Recognition of a DUF2958 protein by a minibinder

The surface that the binder covers on this target, a DUF2958 domain-containing protein from Campylobacterales, runs from a loop across several strands to a helix. Aromatic and aliphatic side chains lie along it, interspersed with glutamates.

Target sequence: MSLLTKDQMEQIPALYTTENIKNPVVHLEIKCGNANWLITEIDKENELMFGFCEVVKGCGELGYVSLKEIEELNEIYFIGVKKINKKLNEAKKELGY

Starting binder, 63 residues: QADYEEVRARRRPEDYLYGISENALRALLRREGKSEAEIDAIVREVRRTGRSLGFLRRALAMQ

Folding the sequences together gives this model.
Amino acid sequence: MSLLTKDQMEQIPALYTTENIKNPVVHLEIKCGNANWLITEIDKENELMFGFCEVVKGCGELGYVSLKEIEELNEIYFIGVKKINKKLNEAKKELGY
Amino acid sequence: QADYEEVRARRRPEDYLYGISENALRALLRREGKSEAEIDAIVREVRRTGRSLGFLRRALAMQ
């Protein structure tokens, strides 16, 4: 079962399309326990997302996360997915960065 | 912390293991008591094979 609706995925910018933006919009917030993924871009065909990835508290950095890996986690853990419209620096600051 | 623009232009999918970042992997391994030399070797192997999901699960279980 996909965690993302078709509409959610279509509204997220394609990979590399925000590369000239200093402070892009976060379109999707994915949470699992204390882990957070703040998504700025998606490759819809390969279901690959780019954004700020914080798996270990305080060790967040920009990177990739696949939807399939998140869906595998959701077999064991509850995954919260929320559509948002918040600038990346603001969202990171709320996580303590 | 590097600016988004600078990082975004340089980050390729093959440089990351989906779901866990290098920073997170190193932090996990330090908490497990690995030496820096052991950590470097593990990180290189994970980059070579692309297998990181087990480390993601371990990081989540620790928290």
């Amino acid at each position: 079962m996909s965690l993302l609706t078709k509409d959610q995925m279509e509204q997220i910018p394609a990979l590399y399309t925000t590369e000239n933006i200093k402070n892009p919009v976060v379109h999707l917030e994915i949470k699992c326990g204390n882990a957070n993924w703040l998504i700025t871009e998606i490759d819809k065909e390969n279901e690959l997302m780019f954004g700020f990835c914080e798996v270990v508290k305080g060790c967040g950095e920009l990177g990739y996360v696949s939807l399939k890996e998140i869906e595998e986690l959701n077999e064991i853990y509850f995954i919260g997915v929320k559509k948002i419209n918040k600038k990346l620096n603001e969202a990171k600051k709320e996580l303590g960065y | 912390q590097a600016d988004y623009e600078e990082v975004r232009a340089r980050r390729r999918p093959e440089d990351y293991l989906y779901g866990i970042s290098e920073n997170a992997l190193r932090a996990l391994l330090r908490r497990e008591g690995k030496s820096e030399a052991e950590i470097d070797a593990i990180v290189r192997e994970v980059r070579r094979t692309g297998r990181s999901l087990g480390f993601l699960r371990r990081a989540l279980a620790m928290q």

The binder's first helix lies against target F50, L62 and the nearby loop. The binder loop that follows passes over target Y64, and the fourth helix meets target L73, I76 and Y77. Each trial alters the parent, meaning the best design so far, and is compared with it. All structures and binding effects here are computed, and none is measured by experiment.

Trial 1. R8I is a predicted loss for binding. In the parent, R8 extends from the first helix to rest against target Y16, E19 and F50, form a salt bridge with target E41 and hydrogen-bond to target Y64. The variant cannot be placed reliably on the target. Isoleucine probably lacks both the reach and the charged tip that this site calls for.

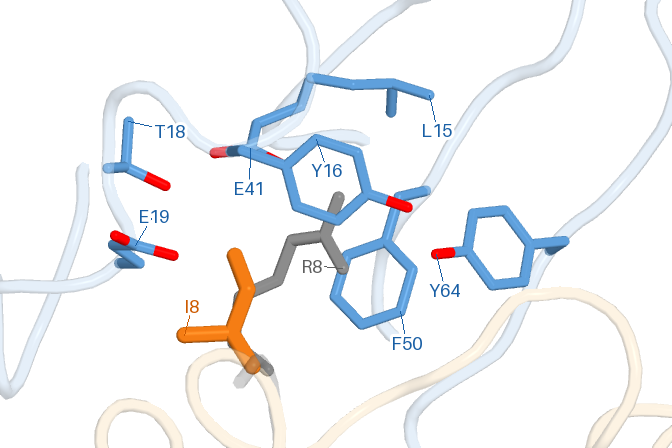
R8I is shown with target Y16, E19, E41, F50 and Y64, with the old side chain gray, the new one orange and target residues blue. The close-ups each come from a single predicted structure, whose polar contacts are dashed; the text counts only contacts that most of the models share.

Trial 2. The variant carrying E5R, Y18R and R31A is predicted to be neither stronger nor weaker than the parent. Binder R5 adds contact with target I21 but brings a positive charge near target K22. Binder R18 only grazes target L48 and E69, where the tyrosine packed, and position 31 had little contact to lose. Elsewhere, binder R11 gains a salt bridge with target E61. Small gains and losses may cancel, and the parent stays.

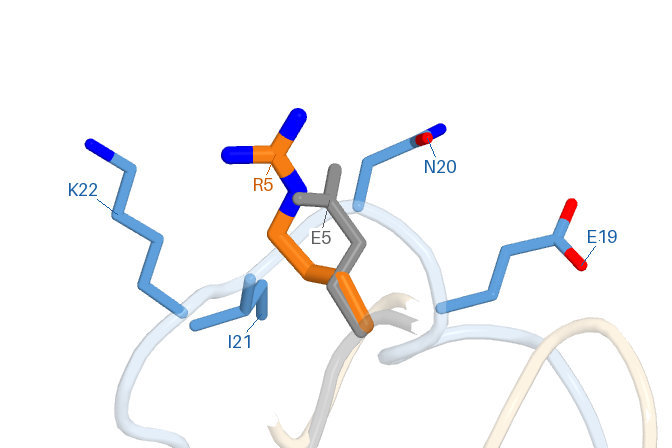
E5R is shown with target E19, N20, I21 and K22.

Trial 3. The binder is altered by Y4I, S21N and A59L, and its modelled grip stays about as it was. Binder I4 gives up the tyrosine's hydrogen bonds to target T18 and T40 but still covers target P24, F50 and L62. Binder N21 loses the serine's bond to target E61, and position 59 remains peripheral. The pose shifts, and new contacts, including binder V7 against target F50, may compensate. The substitutions are not kept.

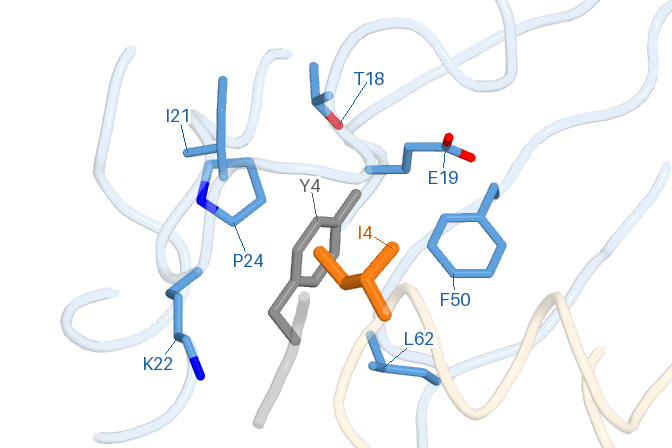
Y4I is shown with target T18, P24, F50 and L62.

Trial 4. After R8W, A9N and L60F, the interface is predicted to be less stable. These replace the arginine paired with target E41, an alanine at the edge of the site, and a leucine seated against target C32, L73 and Y77. No dependable pose emerges. Trial 1 casts suspicion on the loss of R8, but the three effects cannot be separated.

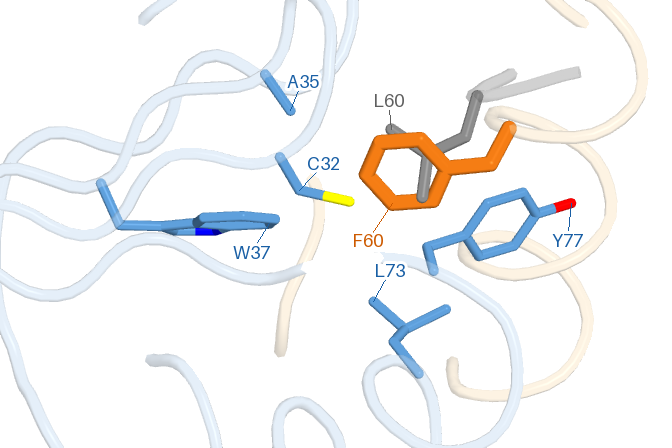
L60F is shown with target C32, A35, W37, L73 and Y77.

Trial 5. P13I is computed to be a loss for binding. Binder P13 sits in the loop after the first helix, against target L48 and Y64, and without it the binding position becomes uncertain. Since isoleucine is also nonpolar, the likely cost is the proline ring, which restrains the backbone and may hold the loop in shape.

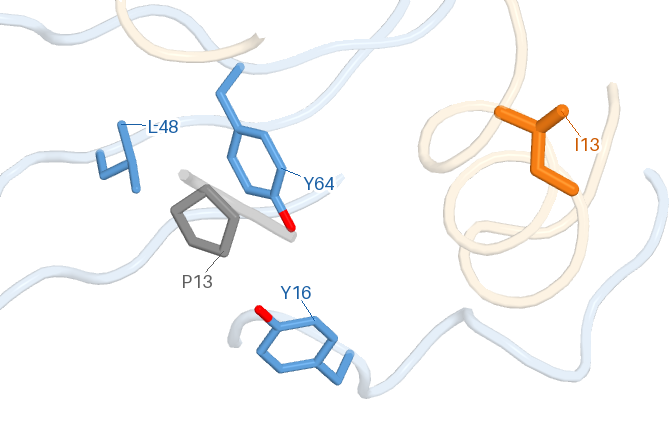
P13I, laid onto the parent's pose, is shown with target Y16, L48 and Y64.

Trial 6. Built from the same parent, the variant with R8W, P13Y and S21H is predicted to be the weaker binder. It removes the arginine that pairs with target E41, the proline against target L48 and Y64, and the serine bonded to target E61. Its pose is too uncertain to show new contacts, although changes at either 8 or 13 have already proved costly alone.

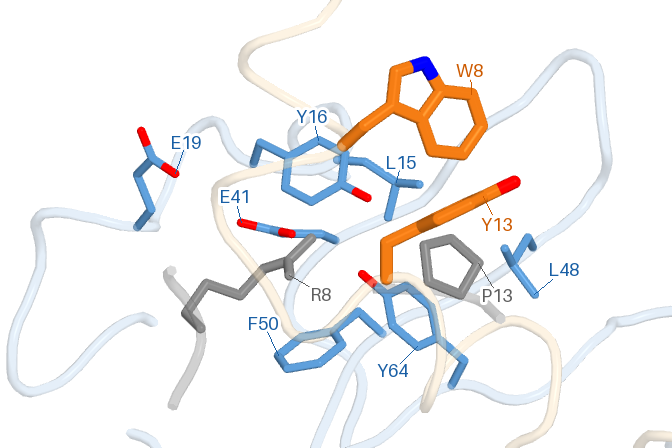
R8W and P13Y, laid onto the parent's pose, are shown with target E41, L48, F50 and Y64.

Trial 7. Y16N and G19V leave the binder's predicted grip much the same. Binder Y16 lay across target E61, G63 and Y64 and bonded to the backbone of target L62, whereas asparagine only brushes this strand. Binder V19 trades the glycine's backbone hydrogen bonds to target Y64 and E69 for one to target W37, and leans on target E69. New bonds from binder S21 and Q63 may offset the losses. The parent is retained.

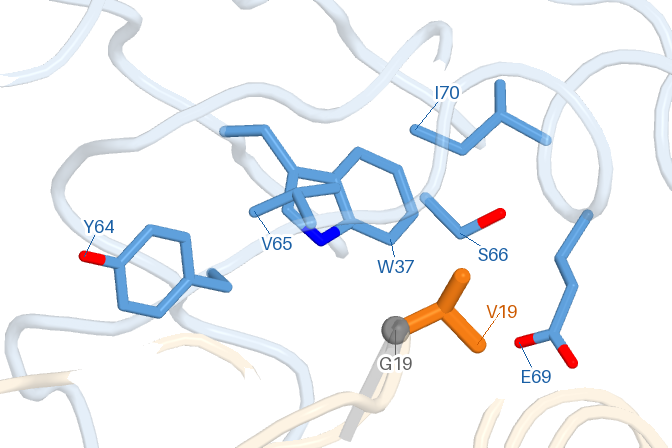
G19V is shown with target W37, Y64, V65, S66 and E69.

Trial 8. The modelled interface after Y4V and A59V is plausibly as stable as before. Binder V4 reaches only target E19 and F50, much less than the tyrosine covered, and V59 stays marginal. Binder Y18 meanwhile gains hydrogen bonds to target E69 and E72. As in trial 3, the many contacts of Y4 appear replaceable, but neither substitution is adopted.

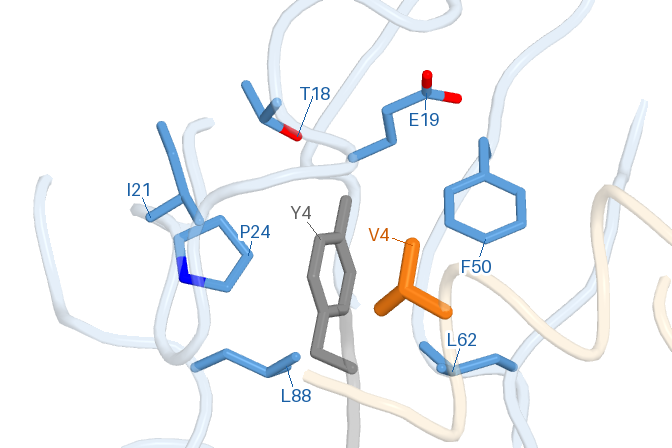
Y4V is shown with target T18, E19, P24, F50 and L62.

Trial 9. Together, Y16S, Y18N and L60I are a predicted gain for binding. Binder S16 keeps contact with target Y64. Binder N18 exchanges the tyrosine's packing for hydrogen bonds to target E69 and the backbone of target S66, while binder I60 adds target A35 to the leucine's contacts. Binder R51 and S52 also engage target E72 and E69, respectively. Small polar loop residues may suit this acidic region, though no single substitution can be credited. All three enter the new parent.

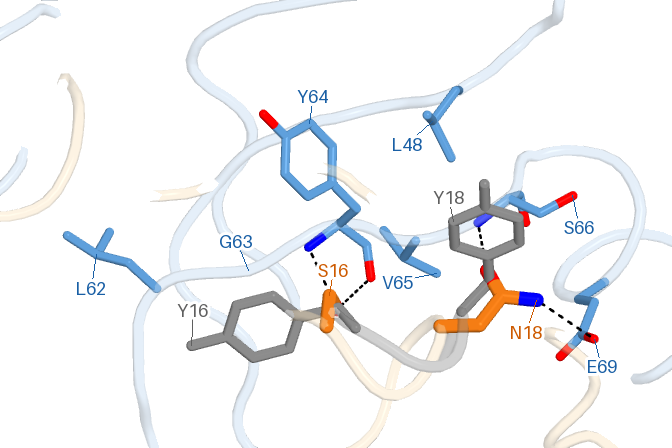
Y18N and Y16S are shown with target L48, Y64, S66 and E69.

Trial 10. The R57L variant is expected to bind more weakly than this parent. Binder R57, on the fourth helix, rests against target I76, and the leucine variant has no trustworthy pose. That contact does not explain the result, since leucine ought to suit a nonpolar neighbor. The arginine's charge may matter near target E72.

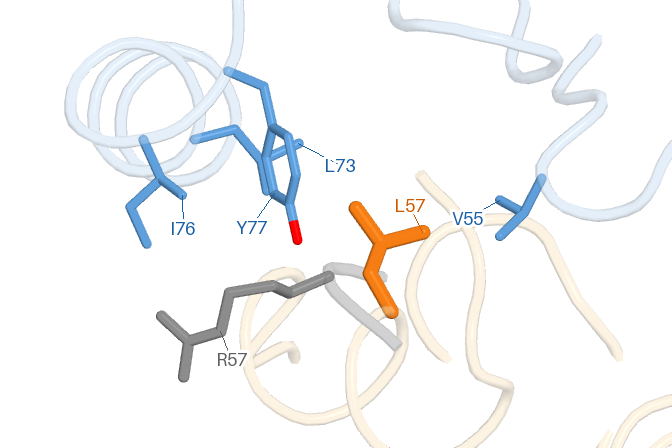
R57L is shown with target V55, L73, I76 and Y77.

Trial 11. The binder is altered by E5R and S21G, and its predicted grip tightens. Position 5 gains contact with target I21, yet swaps a salt bridge with target K22 for a meeting of like charges, and binder N18 and R51 lose their polar links. Binder G21 drops the serine's bond to the backbone of target C59, while the backbones of binder E22 and N23 gain bonds to target E61. Glycine may let the start of the second helix settle onto that carboxylate, but its effect is not isolated. Both substitutions are carried forward.

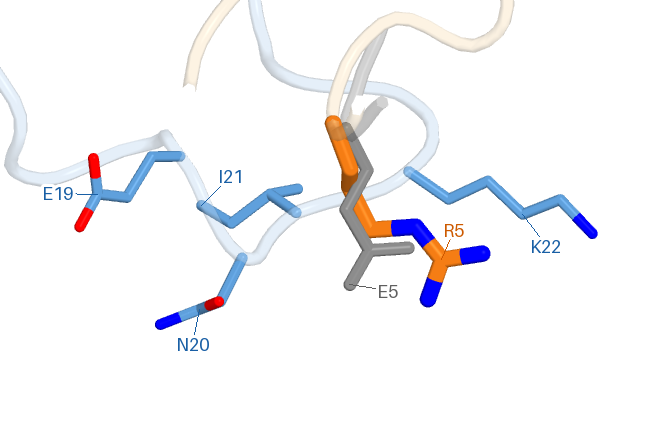
E5R is shown beside target E19, N20, I21 and K22.

Trial 12. The computed interface after R8W is less stable. Tryptophan makes no lasting contact where arginine engaged target E41, F50 and Y64, and binder Y4 also loses hold of target T18 and P24. With both isoleucine and tryptophan unfavorable alone, nonpolar bulk seems a poor replacement for a flexible, positively charged side chain.

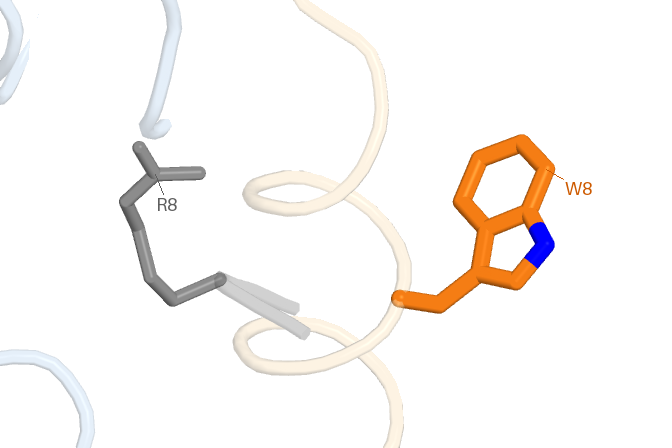
R8W is shown with the parent laid onto the variant's pose and no target residue near enough to draw.

Trial 13. R12L is predicted to be binding-neutral. Binder R12 lies against target Y16, whereas leucine merely skims target Y64. Binder S16 loses a bond to the backbone of target Y64, and binder R57 leaves target I76. These contacts appear dispensable, and the parent is unchanged.

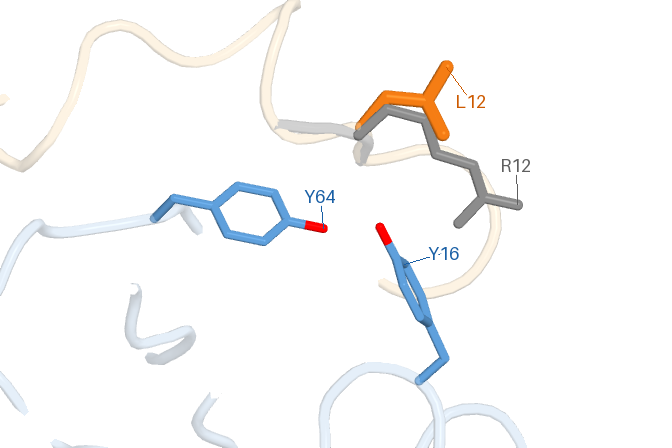
R12L is shown with target Y16 and Y64.

Trial 14. The I20M variant is modelled as neither a stronger nor a weaker binder. Either side chain meets target V55, although the variant loses contact between binder L53 and target E72. This small nonpolar patch seems to accept a branched or an unbranched partner, and the parent keeps I20.

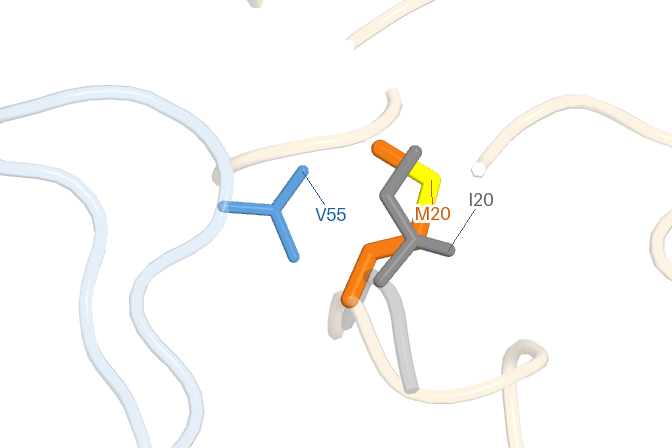
I20M is shown with target V55.

Trial 15. With R5A, R8A and I20R, the binder's predicted grip is greatly loosened. The alanines remove the side chains that reach target N20, I21 and K22 and the site around target E41, while R20 puts a charge where isoleucine met target V55. No reliable arrangement is found. Losing R8 probably contributes, but the share of each substitution is unknown.

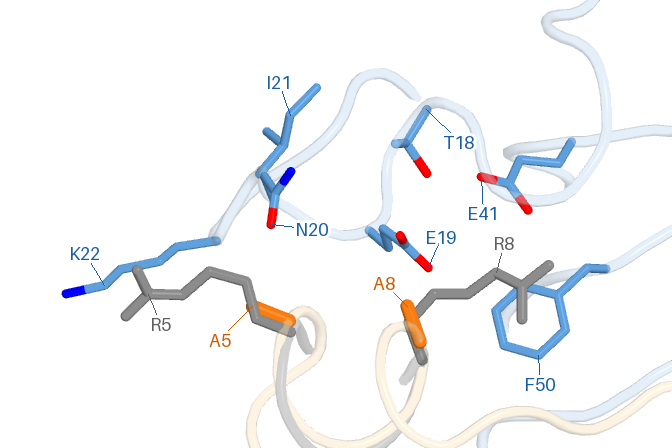
R8A and R5A are shown with target N20, I21, K22, E41 and F50.

Trial 16. After P13V, the interface is expected to be less stable. Valine preserves the packing against target L48 and Y64 and adds a backbone hydrogen bond to target Y16. Binder S16 loses its bond to target Y64, but that loss was tolerated in trial 13. The contacts thus explain little, and, as with P13I, the missing backbone restraint is a plausible cause.

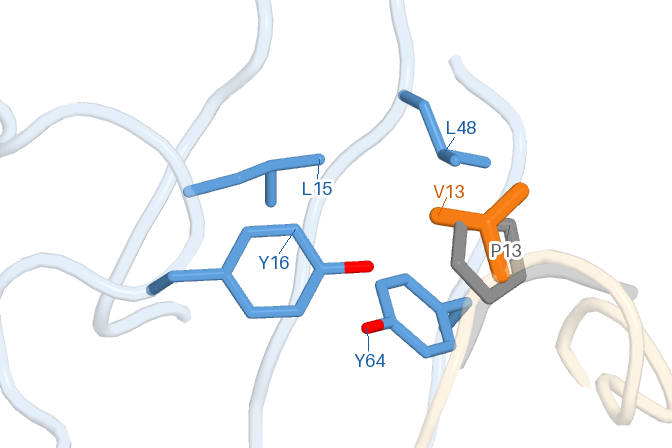
P13V is shown with target L15, Y16, L48 and Y64.

Trial 17. G19S is a large predicted gain for binding. Glycine offered only backbone hydrogen bonds, to target W37 and Y64. Serine keeps the first, nestles against target W37 and V65, and bonds to target E69 and the backbone of target S66. Binder N18 and L56 also close onto target E69. The small hydroxyl group probably satisfies polar partners that the valine side chain of trial 7 could not. S19 passes into the parent.

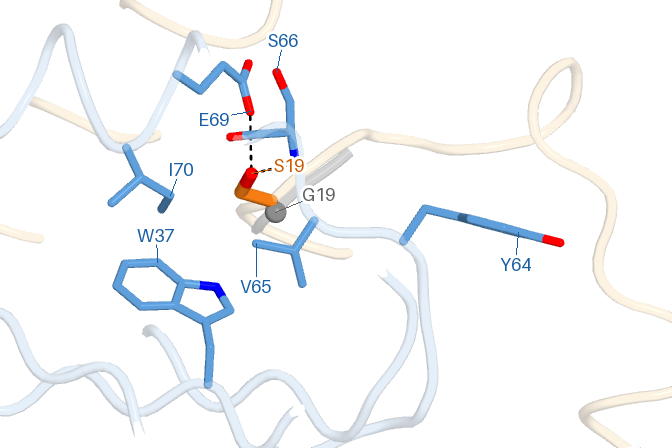
G19S is shown with target W37, Y64, V65, S66 and E69.

Trial 18. The L17V variant, built from that parent, is predicted to be the stronger binder. Neither leucine nor valine at this loop position touches the target consistently, so contacts do not account for the gain. The β-branched valine might favor a useful loop conformation. The substitution is kept.

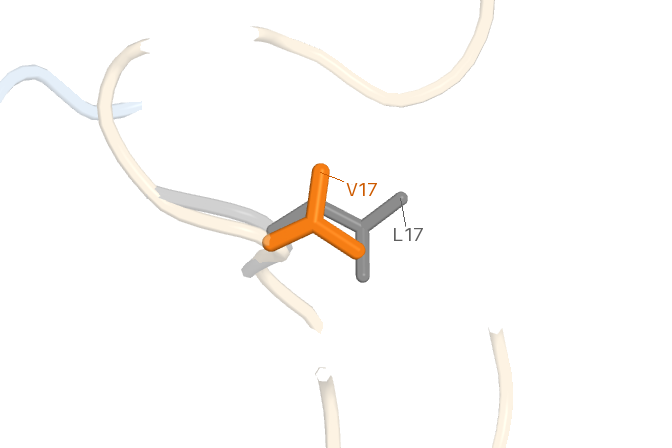
L17V is shown with no target residue near enough to draw.

The best design overall is the product of trial 18, carrying E5R, Y16S, L17V, Y18N, G19S, S21G and L60I. It is predicted to bind far better than the starting design, and its interface is modelled with confidence.

Final binder: QADYREVRARRRPEDSVNSIGENALRALLRREGKSEAEIDAIVREVRRTGRSLGFLRRAIAMQ

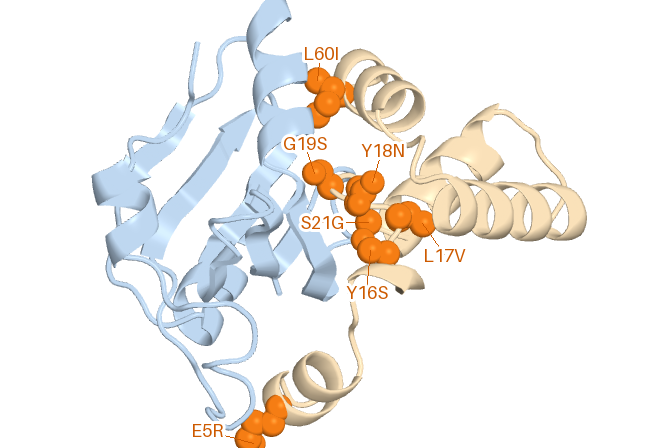
The final complex is shown with the target pale blue, the binder pale orange and the side chains that differ from the start as orange spheres.

For this target, the predictions favor an arginine at binder position 8, to pair with target E41 and bond to target Y64, and a proline at 13, against target L48 and Y64. They favor serine at 19, the clearest single gain, where a small polar side chain reaches target S66 and E69. Valine is preferred to leucine at 17, apparently for indirect reasons. On the fourth helix they favor arginine at 57, which pairs with target E72 in the final model, beside the aliphatic binder residues L56 and I60 that cover target L73 and Y77. Small side chains at 16, 18 and 21, like R5 and I60, are supported only in combination.

Binder position 20 accepts methionine as well as isoleucine, and position 4 tolerates smaller nonpolar residues in the combinations tried. The predictions weigh against nonpolar replacements for binder R8 or R57, and against exchanging P13 for a branched aliphatic residue, even when its packing survives.